# An antibody Fv against a PemK/MazF family toxin from Runella

## The target and its site

The target is a type II toxin-antitoxin system toxin of the PemK/MazF family, from Runella; the chain shown may be one domain of it. Toxins of this family typically act by cutting RNA. The binder is an antibody Fv with a heavy chain (HC) and a light chain (LC), and residues are numbered sequentially along each chain shown.

Target sequence: MKVNQRDVVFVHFHLPNGQFKPHPAVVISTNDLYEAEGIYYAVMLSTKQHNPDFMVTLVPNDFNYPTDTTSYAKCQLIIQLNDYDIIKRFGSIKAESLKLIIDKINEVVFGQG

Starting antibody: VH: EVQLVESGGGLVKPGGSLKLSCAASGFTFSDYAMSWVRQTPEKRLEWVATIDQDGKYKYYPDSVKGRFTISRDNAKNSLYLQMSSLRSEDTAMYYCARRPDETGLLNLLYYWGQGTSVTVSS VL: EIVLTQSPALMAASPGEKVTITCSVSLSVSSVWLFWYQQKSETSPKPWIYGASDLVSGVPVRFSGSGSGTSYSLTISSMEAEDAATYYCQQNHSRPRTFGGGTKLEIK

All structures here are modelled, and each change in binding is a computer model's score for a predicted interface, not a measurement.

The site combines three kinds of surface. Strand residues Phe10, Pro24 and Phe90 form a greasy patch, with Lys88 close by in sequence. The loop from Tyr65 to Thr70 offers a proline, an acid (Asp68) and several threonines. Thr47 and Lys48 lie on another loop, and Val59 and Pro60 add a small hydrophobic area. The starting antibody is the first baseline.

## The Phe90 patch and the neighbouring loops

The first variant combines HC Tyr59 to Asp, HC Leu106 to Lys and LC Val32 to Glu. It is a poorer predicted binder, so the baseline stays. In the baseline, HC Tyr59 rests on the target's Pro60, while HC Leu106 and LC Val32 cover its Phe90. Asp59 and Lys106 make no steady contact; Glu32 gains a salt bridge with the target's Lys88. Putting charge where greasy side chains met Phe90 and Pro60 probably costs more than that bridge returns, though the three edits cannot be separated.

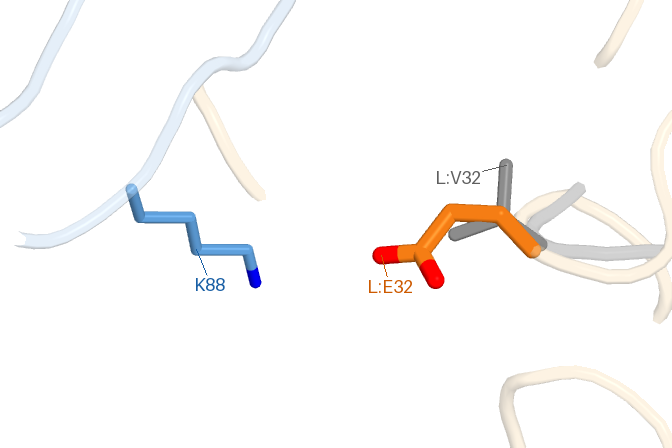
LC Val32 to Glu near the target's Lys88, with the old binder laid onto the new pose; the old side chain is gray, the new one orange and the target's residues blue. The close-ups each come from a single predicted structure, whose polar contacts are dashed; the text counts only contacts that most of the models share.

The next variant carries HC Thr103 to Asn, in CDR3. Predicted affinity is essentially unchanged, and the baseline is kept. Both side chains sit against the target's Pro24. Nearby, HC Glu102 loses its contacts with the target's Thr47 and Lys48, while HC Asp31 gains a salt bridge with Lys48. Swapping one small polar residue for another may simply alter little here.

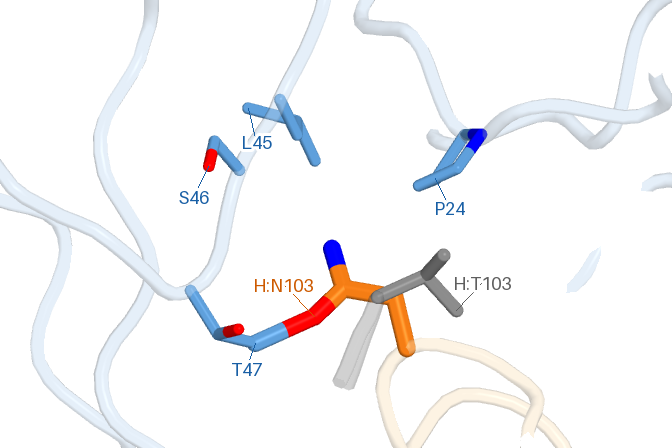
HC Thr103 to Asn, shown with the target's Pro24, Leu45, Ser46 and Thr47.

HC Asp52 to Asn, HC Thr103 to Phe and LC Asn92 to Gln are made together. This variant scores level with the baseline, which is not replaced. Asn52 keeps the hydrogen bond to the target's Thr70, and Gln92 only grazes Pro66, as Asn92 did. Phe103 moves from Pro24 to Phe10, and HC Leu105 now reaches Leu45, but HC Glu102 again loses its contacts with Thr47 and Lys48. These gains and losses may offset each other.

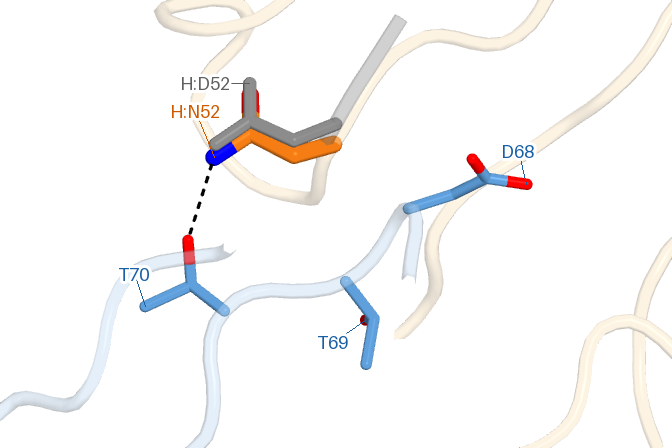
HC Asp52 to Asn, shown with the target's Asp68, Thr69 and Thr70.

## HC CDR2 and the loops around Asp68

In HC CDR2, the edit is Thr50 to Ala. The variant is a better predicted binder and becomes the baseline. Both residues lie against the target's Asp68. HC Asp31 gains a salt bridge with Lys48 and LC Arg97 settles on Pro66, while HC Tyr59 leaves Pro60 and HC Glu102 no longer packs against Lys48. These mixed shifts do not clearly explain the gain.

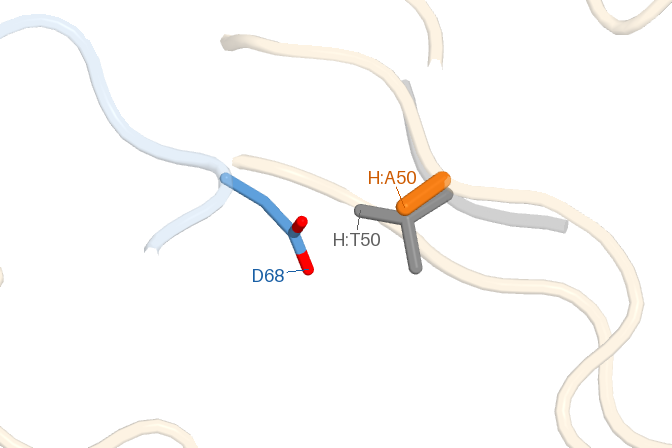
HC Thr50 to Ala beside the target's Asp68.

LC Ser94 to Lys is the edit in the next variant, in CDR3. It is predicted to bind about as well as the baseline, which stands. Ser94 brushes the target's Pro66, and so does Lys94. The added positive charge finds no acidic partner among the contacts, which may be why it changes so little.

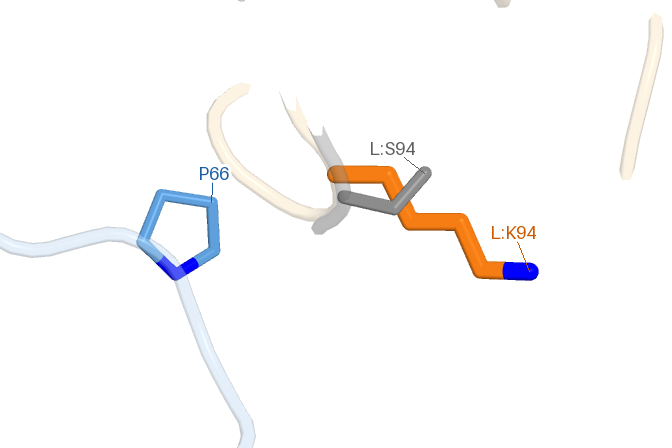
LC Ser94 to Lys beside the target's Pro66.

Back in HC CDR2, the edit is Gln53 to Tyr. It is predicted to weaken binding, and the baseline remains. The Gln53 side chain hydrogen-bonds to the target's backbone at both Thr47 and Thr70 and also rests on Thr70. Tyr53 keeps only the bond at Thr47 and shifts its packing to Thr69. HC Asp31 also loses its packing on Lys48. The missing hydrogen bond at Thr70 is a likely part of the cost.

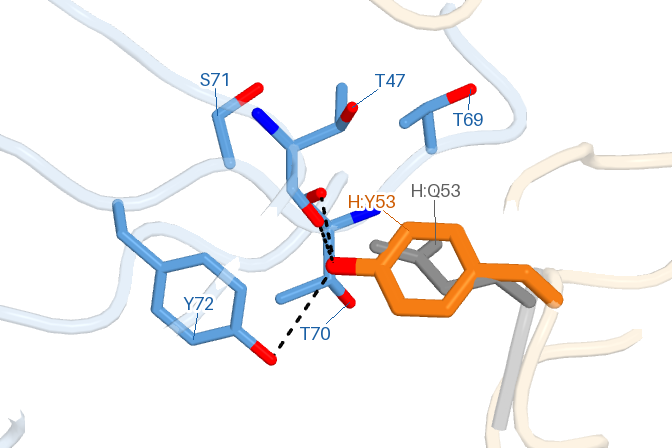
HC Gln53 to Tyr, shown with the target's Thr47, Thr69, Thr70, Ser71 and Tyr72.

A triple variant joins HC Ile51 to His, HC Asp52 to Arg and HC Gly104 to Phe. It scores far below the baseline, which is retained. Previously Asp52 hydrogen-bonds to the target's Thr70, while Ile51 and Gly104 touch the surrounding loops only lightly. The model cannot place the edited interface reliably, so no new contacts can be read. Much bulkier residues at 52 and 104 may not fit, but the edits were not tested apart.

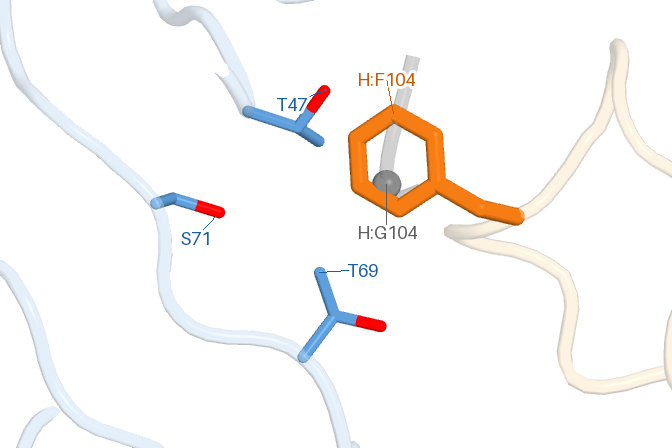
HC Gly104 to Phe, shown with the target's Thr47, Thr69 and Ser71.

## LC CDR3 against Pro66 and Asp68

LC Asn92 to Phe is a single edit in CDR3. Predicted affinity increases, and this variant is the new baseline. Asn92 makes a side-chain hydrogen bond to the backbone of the target's Pro66; Phe92 gives that up and packs against Pro66 and Asp68. HC Tyr59 also comes to rest on Asp68, although HC Asp31 loses its salt bridge with Lys48. An aromatic ring probably suits the proline surface better than a small amide does.

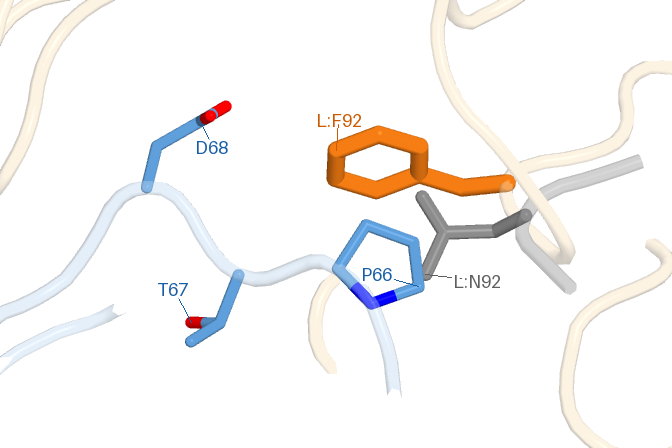
LC Asn92 to Phe, shown with the target's Pro66, Thr67 and Asp68.

The next variant brings together HC Asp52 to Asn, HC Asp101 to Gly and LC Ser31 to Glu. It is predicted to bind better than the baseline and takes its place. Asn52 preserves the hydrogen bond to the target's Thr70. Positions HC 101 and LC 31 have no steady target contact before or after. The contacts therefore do not explain the gain, and no single edit can be credited.

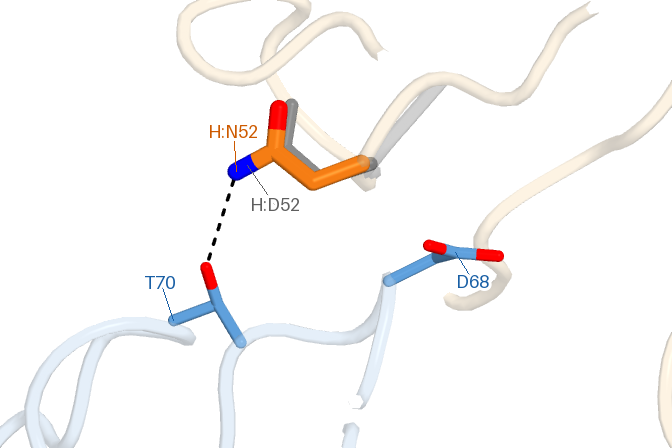
HC Asp52 to Asn, shown with the target's Asp68 and Thr70.

HC Ser35 to Asn, LC Asp54 to Met and LC Phe92 to Asn form another combination. Binding is predicted to weaken greatly, so the baseline holds. Asn35 gains a hydrogen bond to the target's Asp68. Against that, Met54 loses the salt bridge with Lys88, Asn92 trades packing on Pro66 and Asp68 for a hydrogen bond to the Pro66 backbone, and LC Arg95 loses its salt bridge with Asp68. The lost charge pairs and aromatic packing plausibly outweigh the new bond, but the shares are unknown.

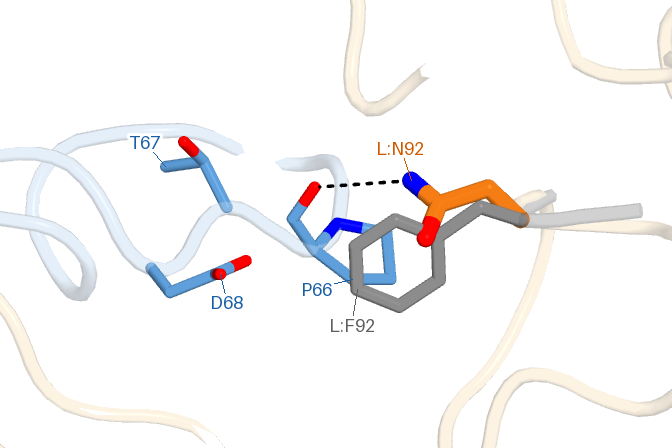
LC Phe92 to Asn, shown with the target's Pro66, Thr67 and Asp68.

## HC CDR3 and the charged contacts

This variant has HC Tyr57 to His, HC Leu105 to Phe and LC Arg95 to Glu. It scores below the baseline, which is unchanged. His57 still covers the target's Val59 and Pro60, and Phe105 extends from Phe90 to Phe10 and Pro24. Glu95 stays on Pro66 but loses both the hydrogen bond to the Thr67 backbone and the salt bridge with Asp68. Placing an acid near Asp68 is a likely penalty, though the edits came as a set.

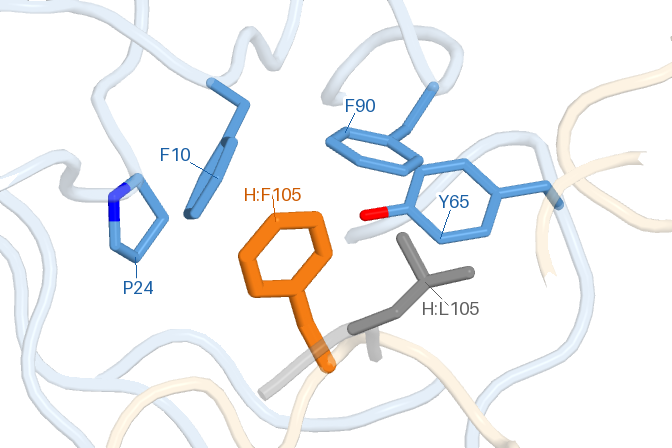
HC Leu105 to Phe, shown with the target's Phe10, Pro24, Tyr65 and Phe90, and the old binder laid onto the new pose.

HC Gly104 to His is tried alone. The variant is a poorer predicted binder, and the baseline stays in place. Gly104 hardly meets the target, whereas His104 packs against Phe63, Tyr65, Thr67 and Thr69 and hydrogen-bonds to Tyr65 and Ser71. Yet neighbouring HC Glu102 loses its hydrogen bonds to Ser46 and to the Thr47 backbone. The larger side chain may gain its own contacts at its neighbour's expense.

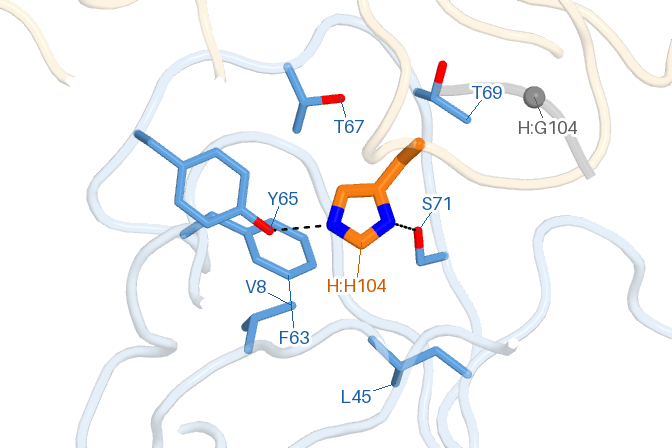
HC Gly104 to His, shown with the target's Val8, Leu45, Phe63, Tyr65, Thr67, Thr69 and Ser71, and the old binder laid onto the new pose.

In LC CDR2, the edit is Asp54 to Asn. Predicted affinity decreases, and the baseline is not replaced. Asp54 forms a salt bridge with the target's Lys88; Asn54 has no steady contact. HC Glu102 also loses its bond to the Thr47 backbone. Since the two side chains are similar in size, the missing negative charge is the likely cause.

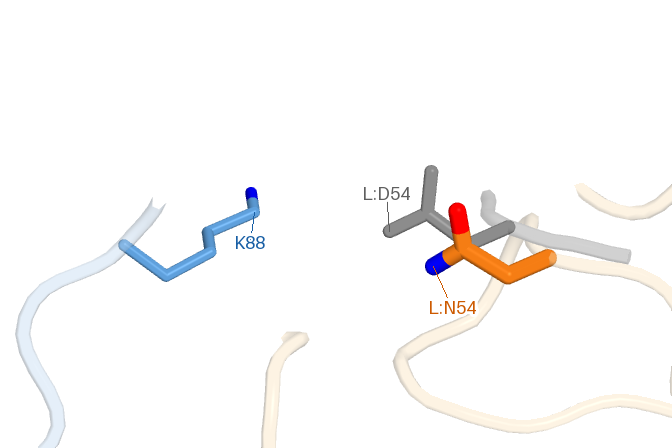
LC Asp54 to Asn beside the target's Lys88.

## LC aromatics, Arg95 and HC Tyr57

LC Trp33 to Tyr is an edit in CDR1. This variant is predicted to bind worse, leaving the baseline as it was. Both residues pack on the target's Tyr65 and Phe90, and Tyr33 even adds a hydrogen bond to the Phe90 backbone. The smaller aromatic surface may cover this greasy area less well.

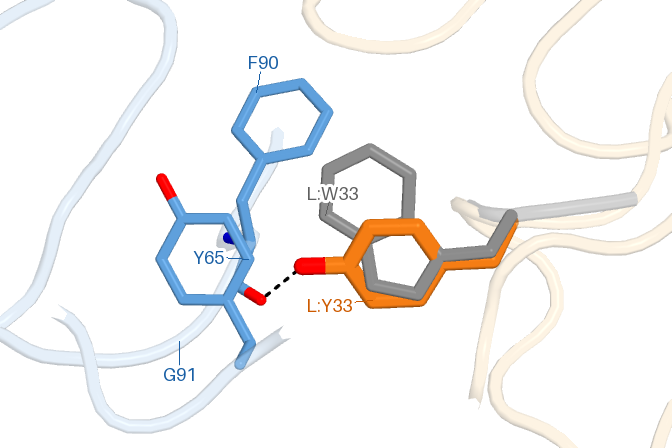
LC Trp33 to Tyr, shown with the target's Tyr65, Phe90 and Gly91.

LC Arg95 to Leu follows, in CDR3. It is a much poorer predicted binder, and the baseline carries on. Leu95 still rests on the target's Pro66 but loses the hydrogen bond to the Thr67 backbone and the salt bridge with Asp68. An uncharged, nonpolar side chain cannot replace either polar contact.

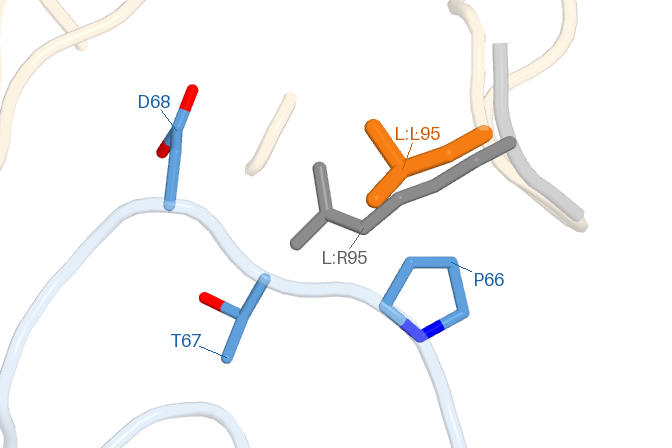
LC Arg95 to Leu, shown with the target's Pro66, Thr67 and Asp68.

For HC Tyr57 to Lys, in CDR2, predicted affinity falls sharply. The baseline is kept. Tyr57 packs against the target's Val59 and Pro60, while Lys57 has no steady contact. Losing the aromatic ring from this hydrophobic spot probably accounts for much of the drop.

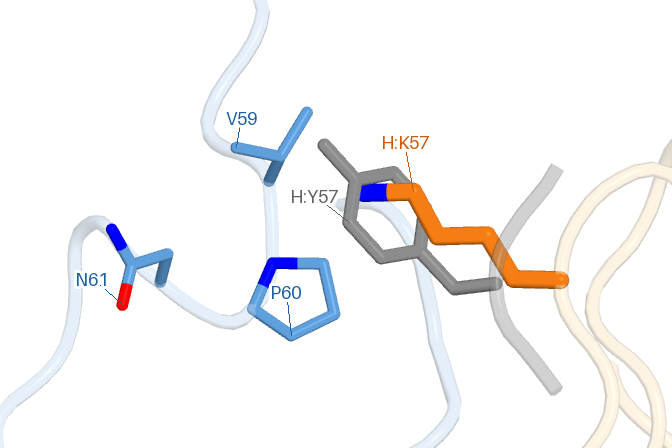
HC Tyr57 to Lys, shown with the target's Val59, Pro60 and Asn61.

HC Asp31 to Gln, HC Tyr59 to Phe and LC Tyr50 to Trp are combined. The variant scores about the same as the baseline, which remains. Gln31 still packs on the target's Lys48 but loses its backbone hydrogen bond to Thr47. Phe59 stays on Asp68 and adds Pro60, while Trp50 adds packing on Phe10 and Lys88. The extra aromatic packing may be balanced by the lost hydrogen bonding.

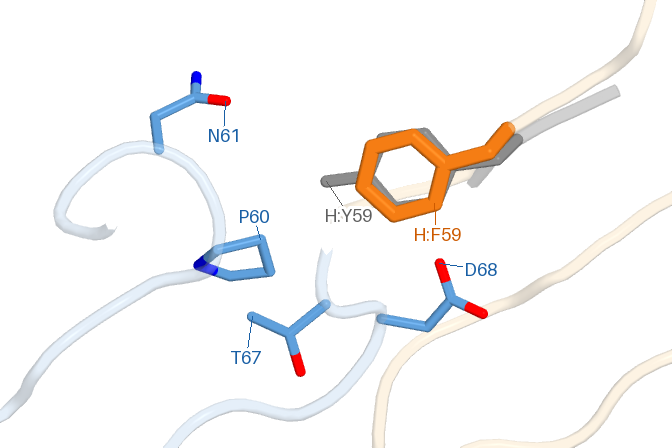
HC Tyr59 to Phe, shown with the target's Pro60, Asn61, Thr67 and Asp68.

## The resulting antibody

The best design is the last baseline, with HC Thr50 to Ala, HC Asp52 to Asn, HC Asp101 to Gly, LC Ser31 to Glu and LC Asn92 to Phe. It scores far above the starting antibody, and its interface is modelled with confidence.

Best design: VH: EVQLVESGGGLVKPGGSLKLSCAASGFTFSDYAMSWVRQTPEKRLEWVAAINQDGKYKYYPDSVKGRFTISRDNAKNSLYLQMSSLRSEDTAMYYCARRPGETGLLNLLYYWGQGTSVTVSS VL: EIVLTQSPALMAASPGEKVTITCSVSLSVSEVWLFWYQQKSETSPKPWIYGASDLVSGVPVRFSGSGSGTSYSLTISSMEAEDAATYYCQQFHSRPRTFGGGTKLEIK

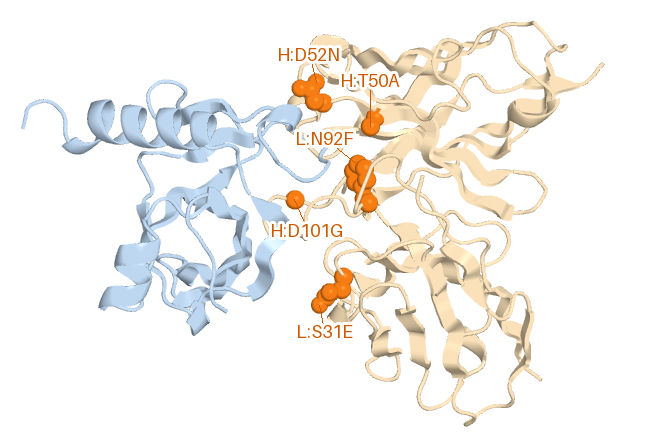
The whole complex, with the target in pale blue, the binder in pale orange and the side chains that differ from the start as orange spheres.

## What this target wants from a binder

The predictions favor charge pairing at two LC positions: an acid at 54 for the target's Lys88, and Arg at 95 for Asp68 and the Thr67 backbone. They also favor aromatic side chains at LC 33, where Trp scores above Tyr, at LC 92 against Pro66, and at HC 57 over Val59 and Pro60. Gln suits HC 53, where it bonds to the backbone of Thr47 and Thr70.

Small residues look best at HC 50 and HC 104. Ala scores above Thr at 50, and at 104 His lowers the score despite its many contacts. Asn at HC 52 keeps the bond to Thr70, but its own effect was never isolated.

Some positions seem tolerant. HC 103 accepts Asn, and LC 94 accepts Lys, with little predicted change. Phe at HC 59 also appears acceptable, though only within a combination.

The edits to avoid are those that remove a charge partner from Lys88 or Asp68, or strip the aromatic ring from HC 57. Charged residues facing Phe90 and an acid near Asp68 also look unfavorable, with less certainty because those edits were made in groups. New contacts alone are a poor guide: they need to come without disturbing the ones already there.